Interviewer: What is the target?

Designer: Direct IAP-binding protein with low pI, from the fish group Osteoglossocephalai, possibly just one domain of it.

Interviewer: These are the starting sequences.

Target: MLLTADQLTHDSLIKRAASLVTDSSTSFLSQATLALIDATTDYSKVNDRRDECARFESTWVSAAKLCETAAEAAYVSGAEHASITMRTNMQVAQAQVDEARKLSAEAERKLAESKVMEVERMSQYVTSLENKDEEEVPEAYLRED

Binder: MTKKELAREIIKLYEEMIKGFKEDGKIIIDYYKELAPEKEPIFRKVLNNTVADTKEAIEMLKKVL

Co-folded model of the target and the binder:
Amino acid sequence: MLLTADQLTHDSLIKRAASLVTDSSTSFLSQATLALIDATTDYSKVNDRRDECARFESTWVSAAKLCETAAEAAYVSGAEHASITMRTNMQVAQAQVDEARKLSAEAERKLAESKVMEVERMSQYVTSLENKDEEEVPEAYLRED
Amino acid sequence: MTKKELAREIIKLYEEMIKGFKEDGKIIIDYYKELAPEKEPIFRKVLNNTVADTKEAIEMLKKVL
């Protein structure tokens, strides 16, 4: 099939642009995935990280949408290999996020078990304070849910 | 759709993507500055490269116009 020199040059520019953005978007998605994993791991240790995890969940969804846009642009540009590669990378990133969610759910169960033990220790502490004629309960444990 | 029309539409998409990269990037940078400051420069480099590469892609598409 013969194309004019201009058509070949323009096709090449469009495909190279799509490949460039696809490669950069993959790197960005990988870093956003790592940040979400970091925030999710921290959540298992500190209950006050729940809001941060929700924020990074939203940020990760936004990053994934940017990559979907890059994949769509690559497809309509004729850069089908780049589009397929991006969608594969998105599947890998999604699997990593799903694994982190499973670990977070397990950590939440363990935290609930630890909270039962903490309530028992707090009850013993309050009883000890009643014997000393002082009645203050530490507020920090009341907000660790 | 002509190649020129396609290039114009993709340029619009890439311009919106730059805004998205910057918005998401700020959230991640603010987190790393607080909780893992050694990771912030590494992430900032990736963010800057991604924005720069998307801008370069726009300039390549403008050559089609």

Where is the site?

Designer: On a largely helical face, where the two helices of this 65-residue minibinder lie. All structures here are computed, and every verdict on binding comes from those models rather than from measurement.

Interviewer: Is binding gained or reduced with L6F, F21L and A57R together?

Designer: Greatly reduced, in the prediction. In the parent, our best design so far, Leu6 touches target Val76, Phe21 meets target Ser25, Phe28 and Leu66, and Ala57 faces target Ala17. The variant cannot be placed reliably. Arginine may be too bulky there, but no edit can be singled out.

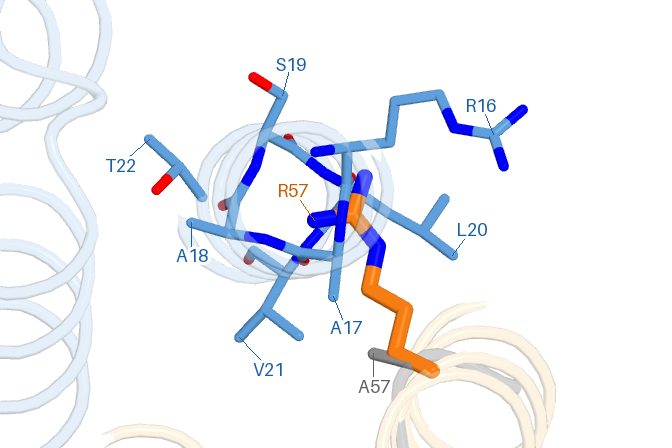
A57R on the parent's pose near target Ala17, Leu20 and Val21, with the old side chain gray, the new orange and the target's residues blue. Each close-up shows one of several predicted models, with close polar atoms joined by dashes; a bond that most other predictions lack is treated as absent in the text.

Interviewer: How does A57T alone compare with the parent?

Designer: It probably underperforms by far. Again the model finds no dependable arrangement. I infer that the second helix lies so close to target Ala17 that even threonine's small branched side chain is too much.

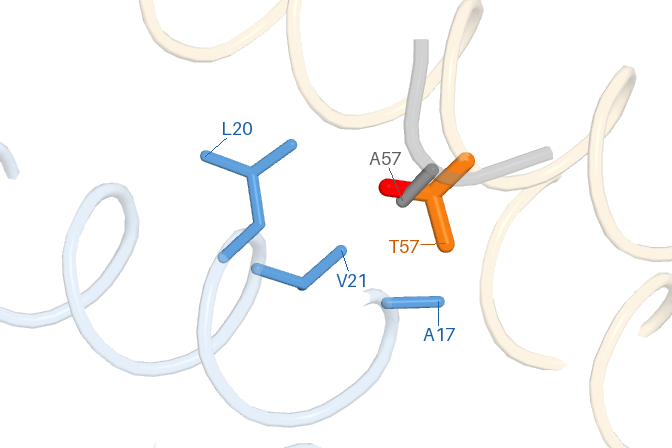
A57T beside target Ala17, Leu20 and Val21.

Interviewer: Up, down or flat for D24L, in the first helix?

Designer: Up, as predicted. Asp24 touches target Phe28 and Thr59 and hydrogen-bonds to Ser62 and the Ala63 backbone. Leucine keeps those neighbors without the bonds, and binder Tyr31 loses its bond to target Asp42. Burying a charge probably costs more than those bonds repay. This becomes the parent.

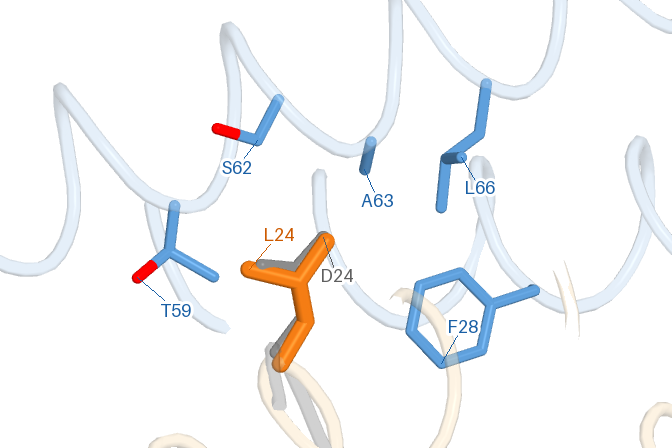
D24L among target Phe28, Thr59, Ser62 and Ala63.

Interviewer: Rate K3D, G20T and M60I together: positive, negative or null?

Designer: Strongly positive, in the models. Gly20 only grazes target Leu66, whereas threonine reaches Ser62, Ala63 and Leu66, while binder Leu24 lets go of Ser62 and Ala63. Ile60 adds target Leu13 to methionine's contacts with Arg16 and Ala17. Asp3 touches target His10 but replaces lysine's salt bridge to Asp11 with a like-charge encounter. Fuller packing may outweigh that, though the credit can't be divided. All three carry forward.

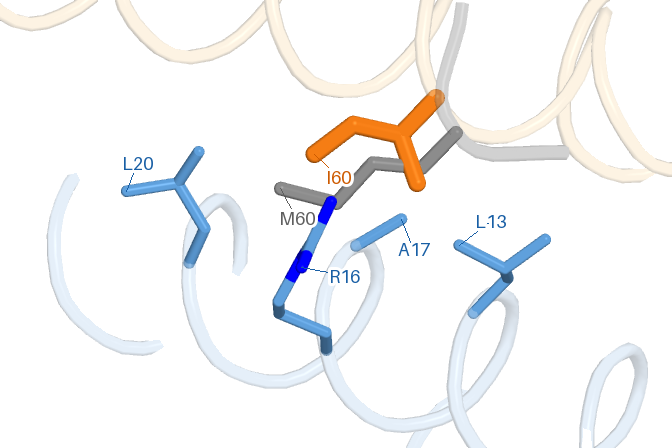
M60I beside target Leu13, Arg16 and Ala17.

Interviewer: Is binding gained or reduced with D3N?

Designer: Neither; predicted binding is about the same. Near the binder's tip, asparagine keeps target His10, adds Ile14 and hydrogen-bonds to Asp11. That looks favorable, so the repulsion it removes probably matters little. Asp3 stays.

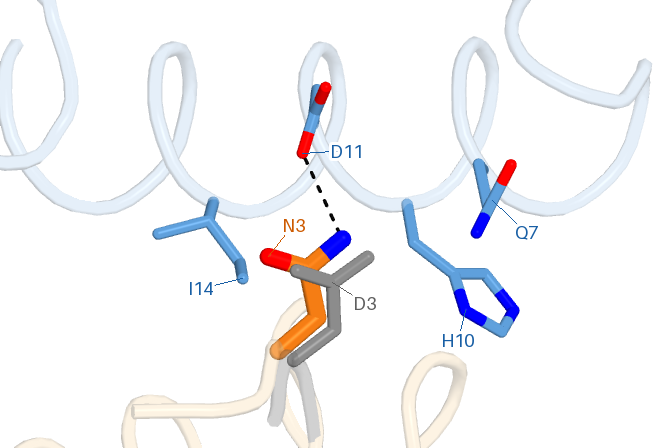
D3N near target His10, Asp11 and Ile14.

Interviewer: Evaluate D3K, T20G and L24N against the parent.

Designer: The variant probably falls far short. Lys3 regains the salt bridge to target Asp11, but Gly20 gives up Ser62 and Ala63. The parent's Leu24 reaches target Phe28, Phe56, Thr59 and Trp60, and asparagine keeps only Phe28 and Thr59. The bridge apparently cannot compensate for thinner central packing.

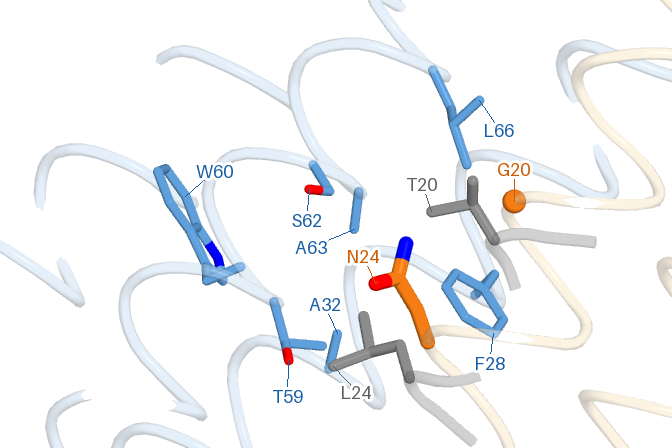
L24N and T20G near target Phe28, Thr59, Trp60, Ala63 and Leu66.

Interviewer: Up, down or flat with F21E, I28W and T50E?

Designer: Far down, by prediction. In the parent, Phe21 and Thr50 both touch target Phe28, Thr50 hydrogen-bonds to Ser24, and Ile28 fits against Ala32, Ala35 and Phe56. The variant has no trustworthy placement. Buried charges or tryptophan's bulk could each be responsible.

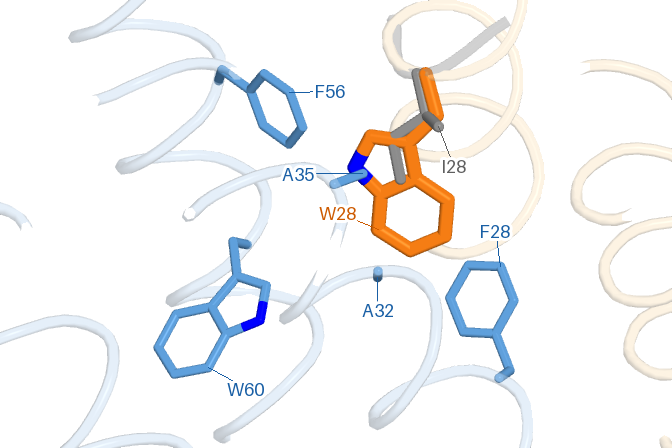
I28W on the parent's pose, near target Ala32, Ala35 and Phe56.

Interviewer: How would you rate T20A for affinity?

Designer: Negative, most likely. Threonine spans target Ser62, Ala63 and Leu66, while alanine reaches only Ala63, and binder Phe21 loses its own contact there. This single edit suggests that threonine's extra volume fills useful space.

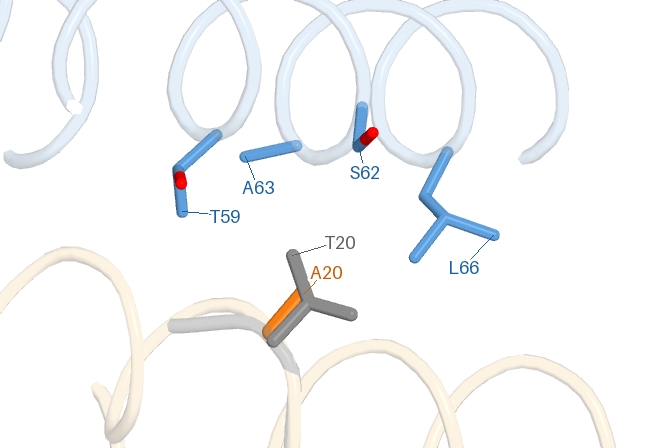
T20A facing target Ser62, Ala63 and Leu66.

Interviewer: Is binding gained or reduced with E23Y, F43Q and I60V?

Designer: Sharply reduced, the models say. Tyr23 still touches target Thr59, and Val60 keeps isoleucine's partners. In the second helix, Phe43 rests against target Phe28 and Gln31, whereas glutamine only hydrogen-bonds to Gln31. Losing that aromatic contact is a plausible cause, though not an isolated one.

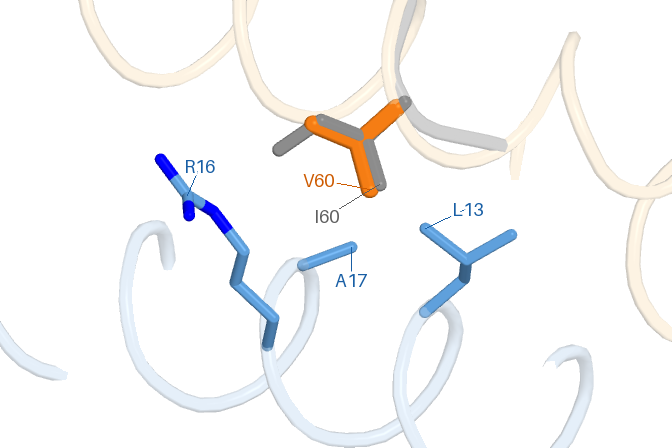
I60V beside target Leu13, Arg16 and Ala17.

Interviewer: How does E34A compare with the parent?

Designer: It probably underperforms. Glu34, late in the first helix, forms a salt bridge with Arg49 in a target loop. Alanine is uncharged and hardly reaches it, so that pairing seems worth keeping.

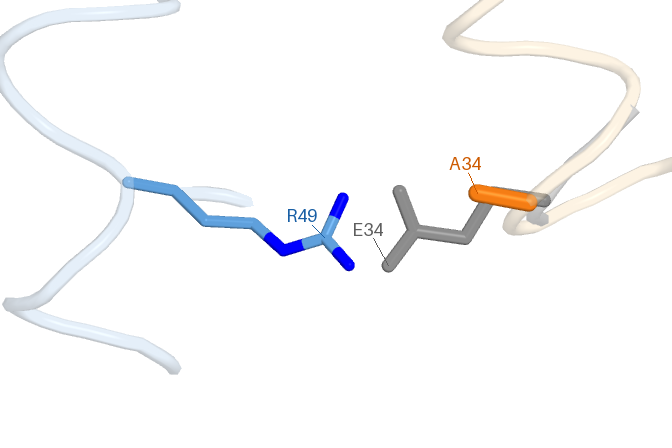
E34A near target Arg49.

Interviewer: Up, down or flat for Y14E, E16L and E23I?

Designer: Steeply down, as modelled. Along the first helix, Tyr14 touches target Val21, Glu16 touches Leu66 and Glu23 touches Thr59. Each replacement only skims its partner, and binder Ile27 loses target Arg55 and Thr59. A more hydrophobic residue doesn't necessarily make better contact.

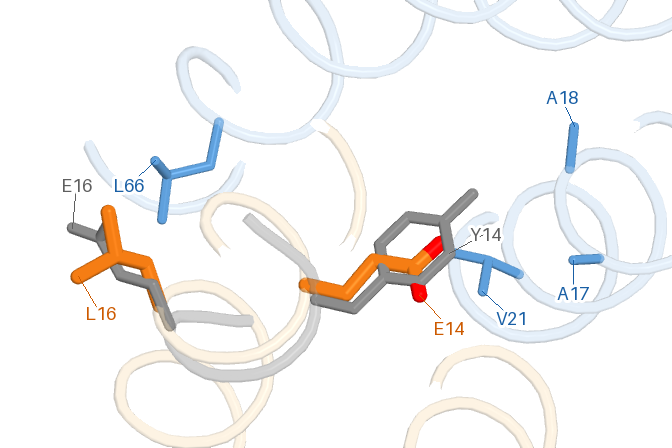
Y14E and E16L near target Ala17, Val21 and Leu66.

Interviewer: Rate M17R, L24E and D53T together.

Designer: Very negative, most likely. Met17 lies against target Val21, Leu66 and Ala70, but arginine just brushes Val21. Glu24 holds none of leucine's contacts, and Thr53 loses aspartate's hydrogen bond to target Ser24 and its contact with Leu20. I suspect the new charges suit these nonpolar patches poorly.

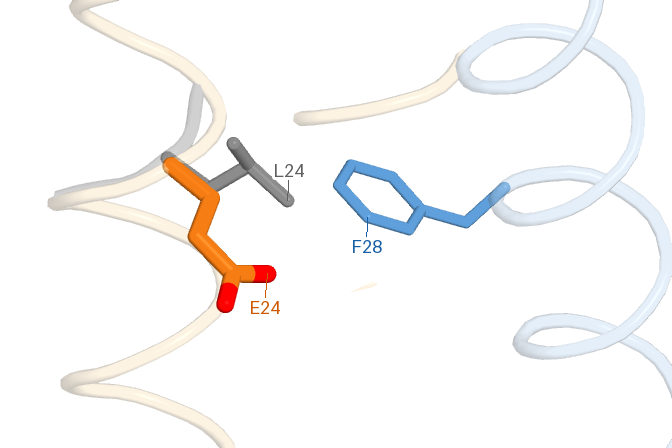
L24E near target Phe28, with the parent laid onto the new pose.

Interviewer: Is binding gained or reduced with E23R, I27T and E56K?

Designer: Much reduced, in the prediction. Arg23 and Lys56 keep the glutamates' contacts with target Thr59 and Leu20. Ile27 covers target Arg55, Phe56 and Thr59, while threonine keeps only Phe56. Lost packing may contribute, as may adding positive charge to a site containing Arg16 and Arg55.

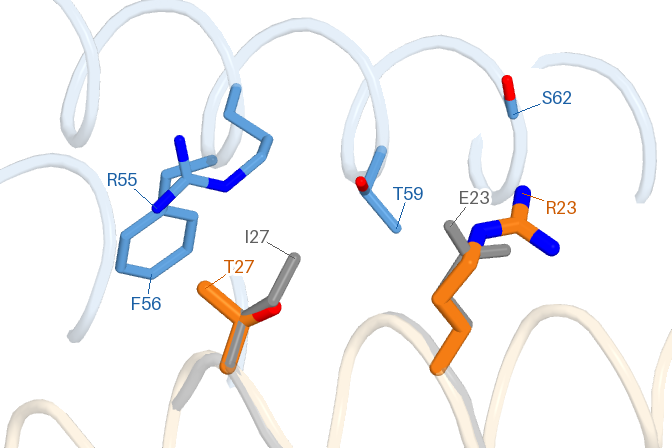
I27T and E23R near target Arg55, Phe56 and Thr59.

Interviewer: Evaluate E34P against the parent.

Designer: It probably does less well. Proline makes no lasting contact with the target, so the bridge to Arg49 disappears. It can also disturb a helix, but the lost bridge is what it shares with alanine here.

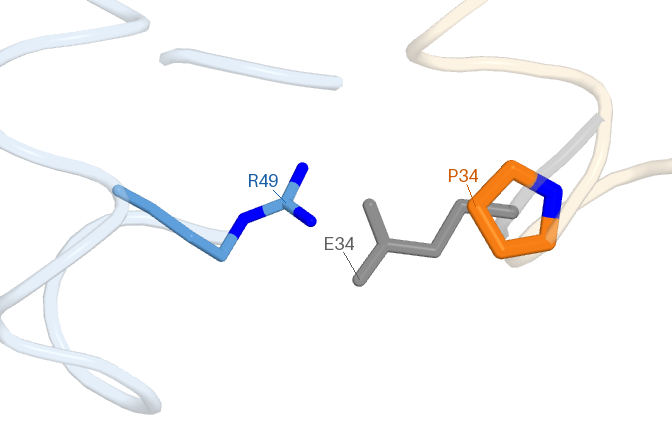
E34P near target Arg49.

Interviewer: Up, down or flat with E56M, in the second helix?

Designer: Down, by prediction. Methionine touches target Leu20 just as glutamate does. Elsewhere, binder Ile27 loses target Arg55 and binder Val46 loses target Phe28, though an unfavorable charge pairing also disappears. The contacts offer no clear explanation.

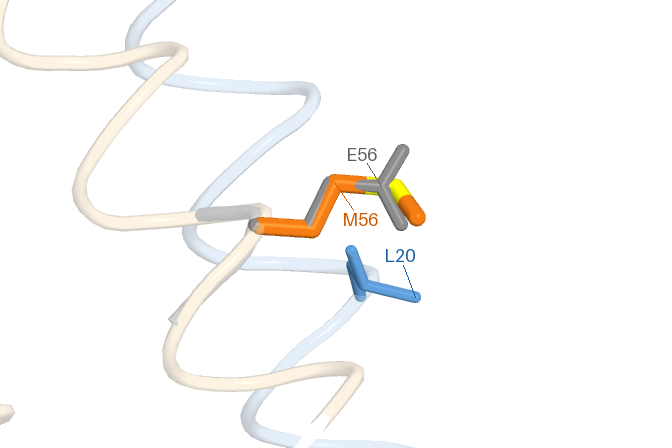
E56M beside target Leu20.

Interviewer: How would you rate L6K, F21Y and Y32F?

Designer: Strongly negative, most likely. Position 6 trades target Ile14 for Val76, and Phe32 keeps tyrosine's contact with Ala35. Tyr21 retains target Ser25 and Phe28 but swaps Ala63 and Cys67 for Leu66. Its hydroxyl may fit poorly in that enclosed spot, although the other edits could matter too.

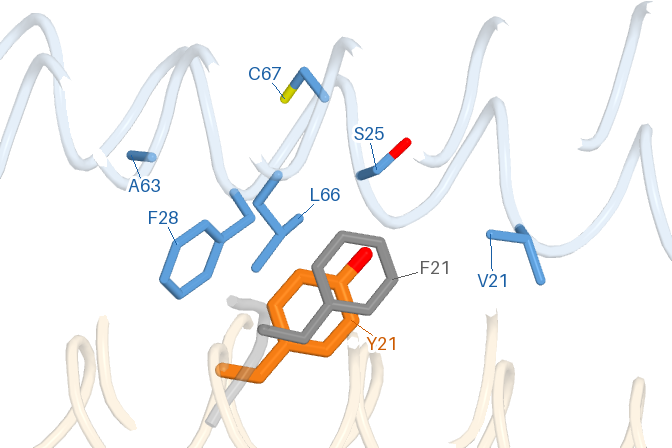
F21Y among target Ser25, Phe28, Ala63, Leu66 and Cys67.

Interviewer: Is binding gained or reduced with Y14W, L24I and D53M?

Designer: Heavily reduced, in the models. Trp14 adds target Ala17 and Ala18 to tyrosine's contact with Val21. Ile24 gains target Ala63 but loses Phe56 and Trp60, and Met53 drops Leu20 and the hydrogen bond to Ser24. Shape may matter as much as hydrophobicity, though these edits aren't separated.

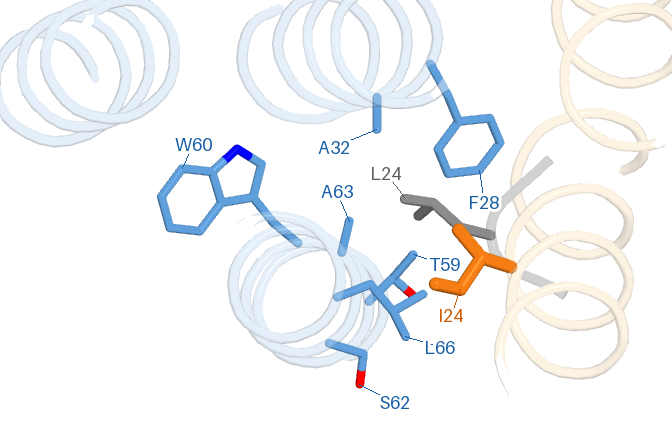
L24I near target Phe28, Thr59, Trp60 and Ala63.

Interviewer: Which design comes out best overall?

Designer: The one from the fourth trial, carrying K3D, G20T, D24L and M60I. Its interface is confidently modelled, and it is predicted to bind far better than the start.

Final sequence: MTDKELAREIIKLYEEMIKTFKELGKIIIDYYKELAPEKEPIFRKVLNNTVADTKEAIEILKKVL

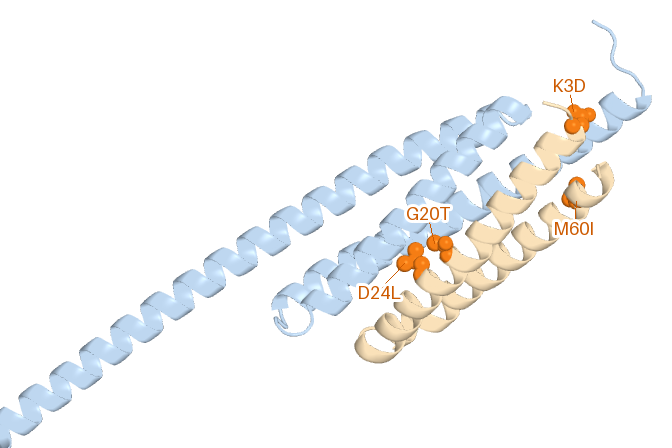
The whole final complex, with the target pale blue, the binder pale orange and side chains that differ from the start as orange spheres.

Interviewer: What does this target want from a binder?

Designer: The predictions favor a closely fitted, mostly nonpolar center. Single edits support leucine at binder position 24, against target Phe28, Phe56 and Trp60, and threonine at 20, against Ser62, Ala63 and Leu66. They also favor a small alanine at 57 facing target Ala17, glutamate at 34 for target Arg49 and, for unclear reasons, glutamate at 56.

Combined edits suggest, less firmly, keeping the binder's hydrophobic Met17, Phe21, Ile27, Ile28, Phe43 and Ile60, with Thr50 and Asp53 hydrogen-bonding to target Ser24. Position 3 accepts aspartate or asparagine. The models argue against burying charge in the center, enlarging position 57, shrinking position 20 or giving up the bridge to Arg49.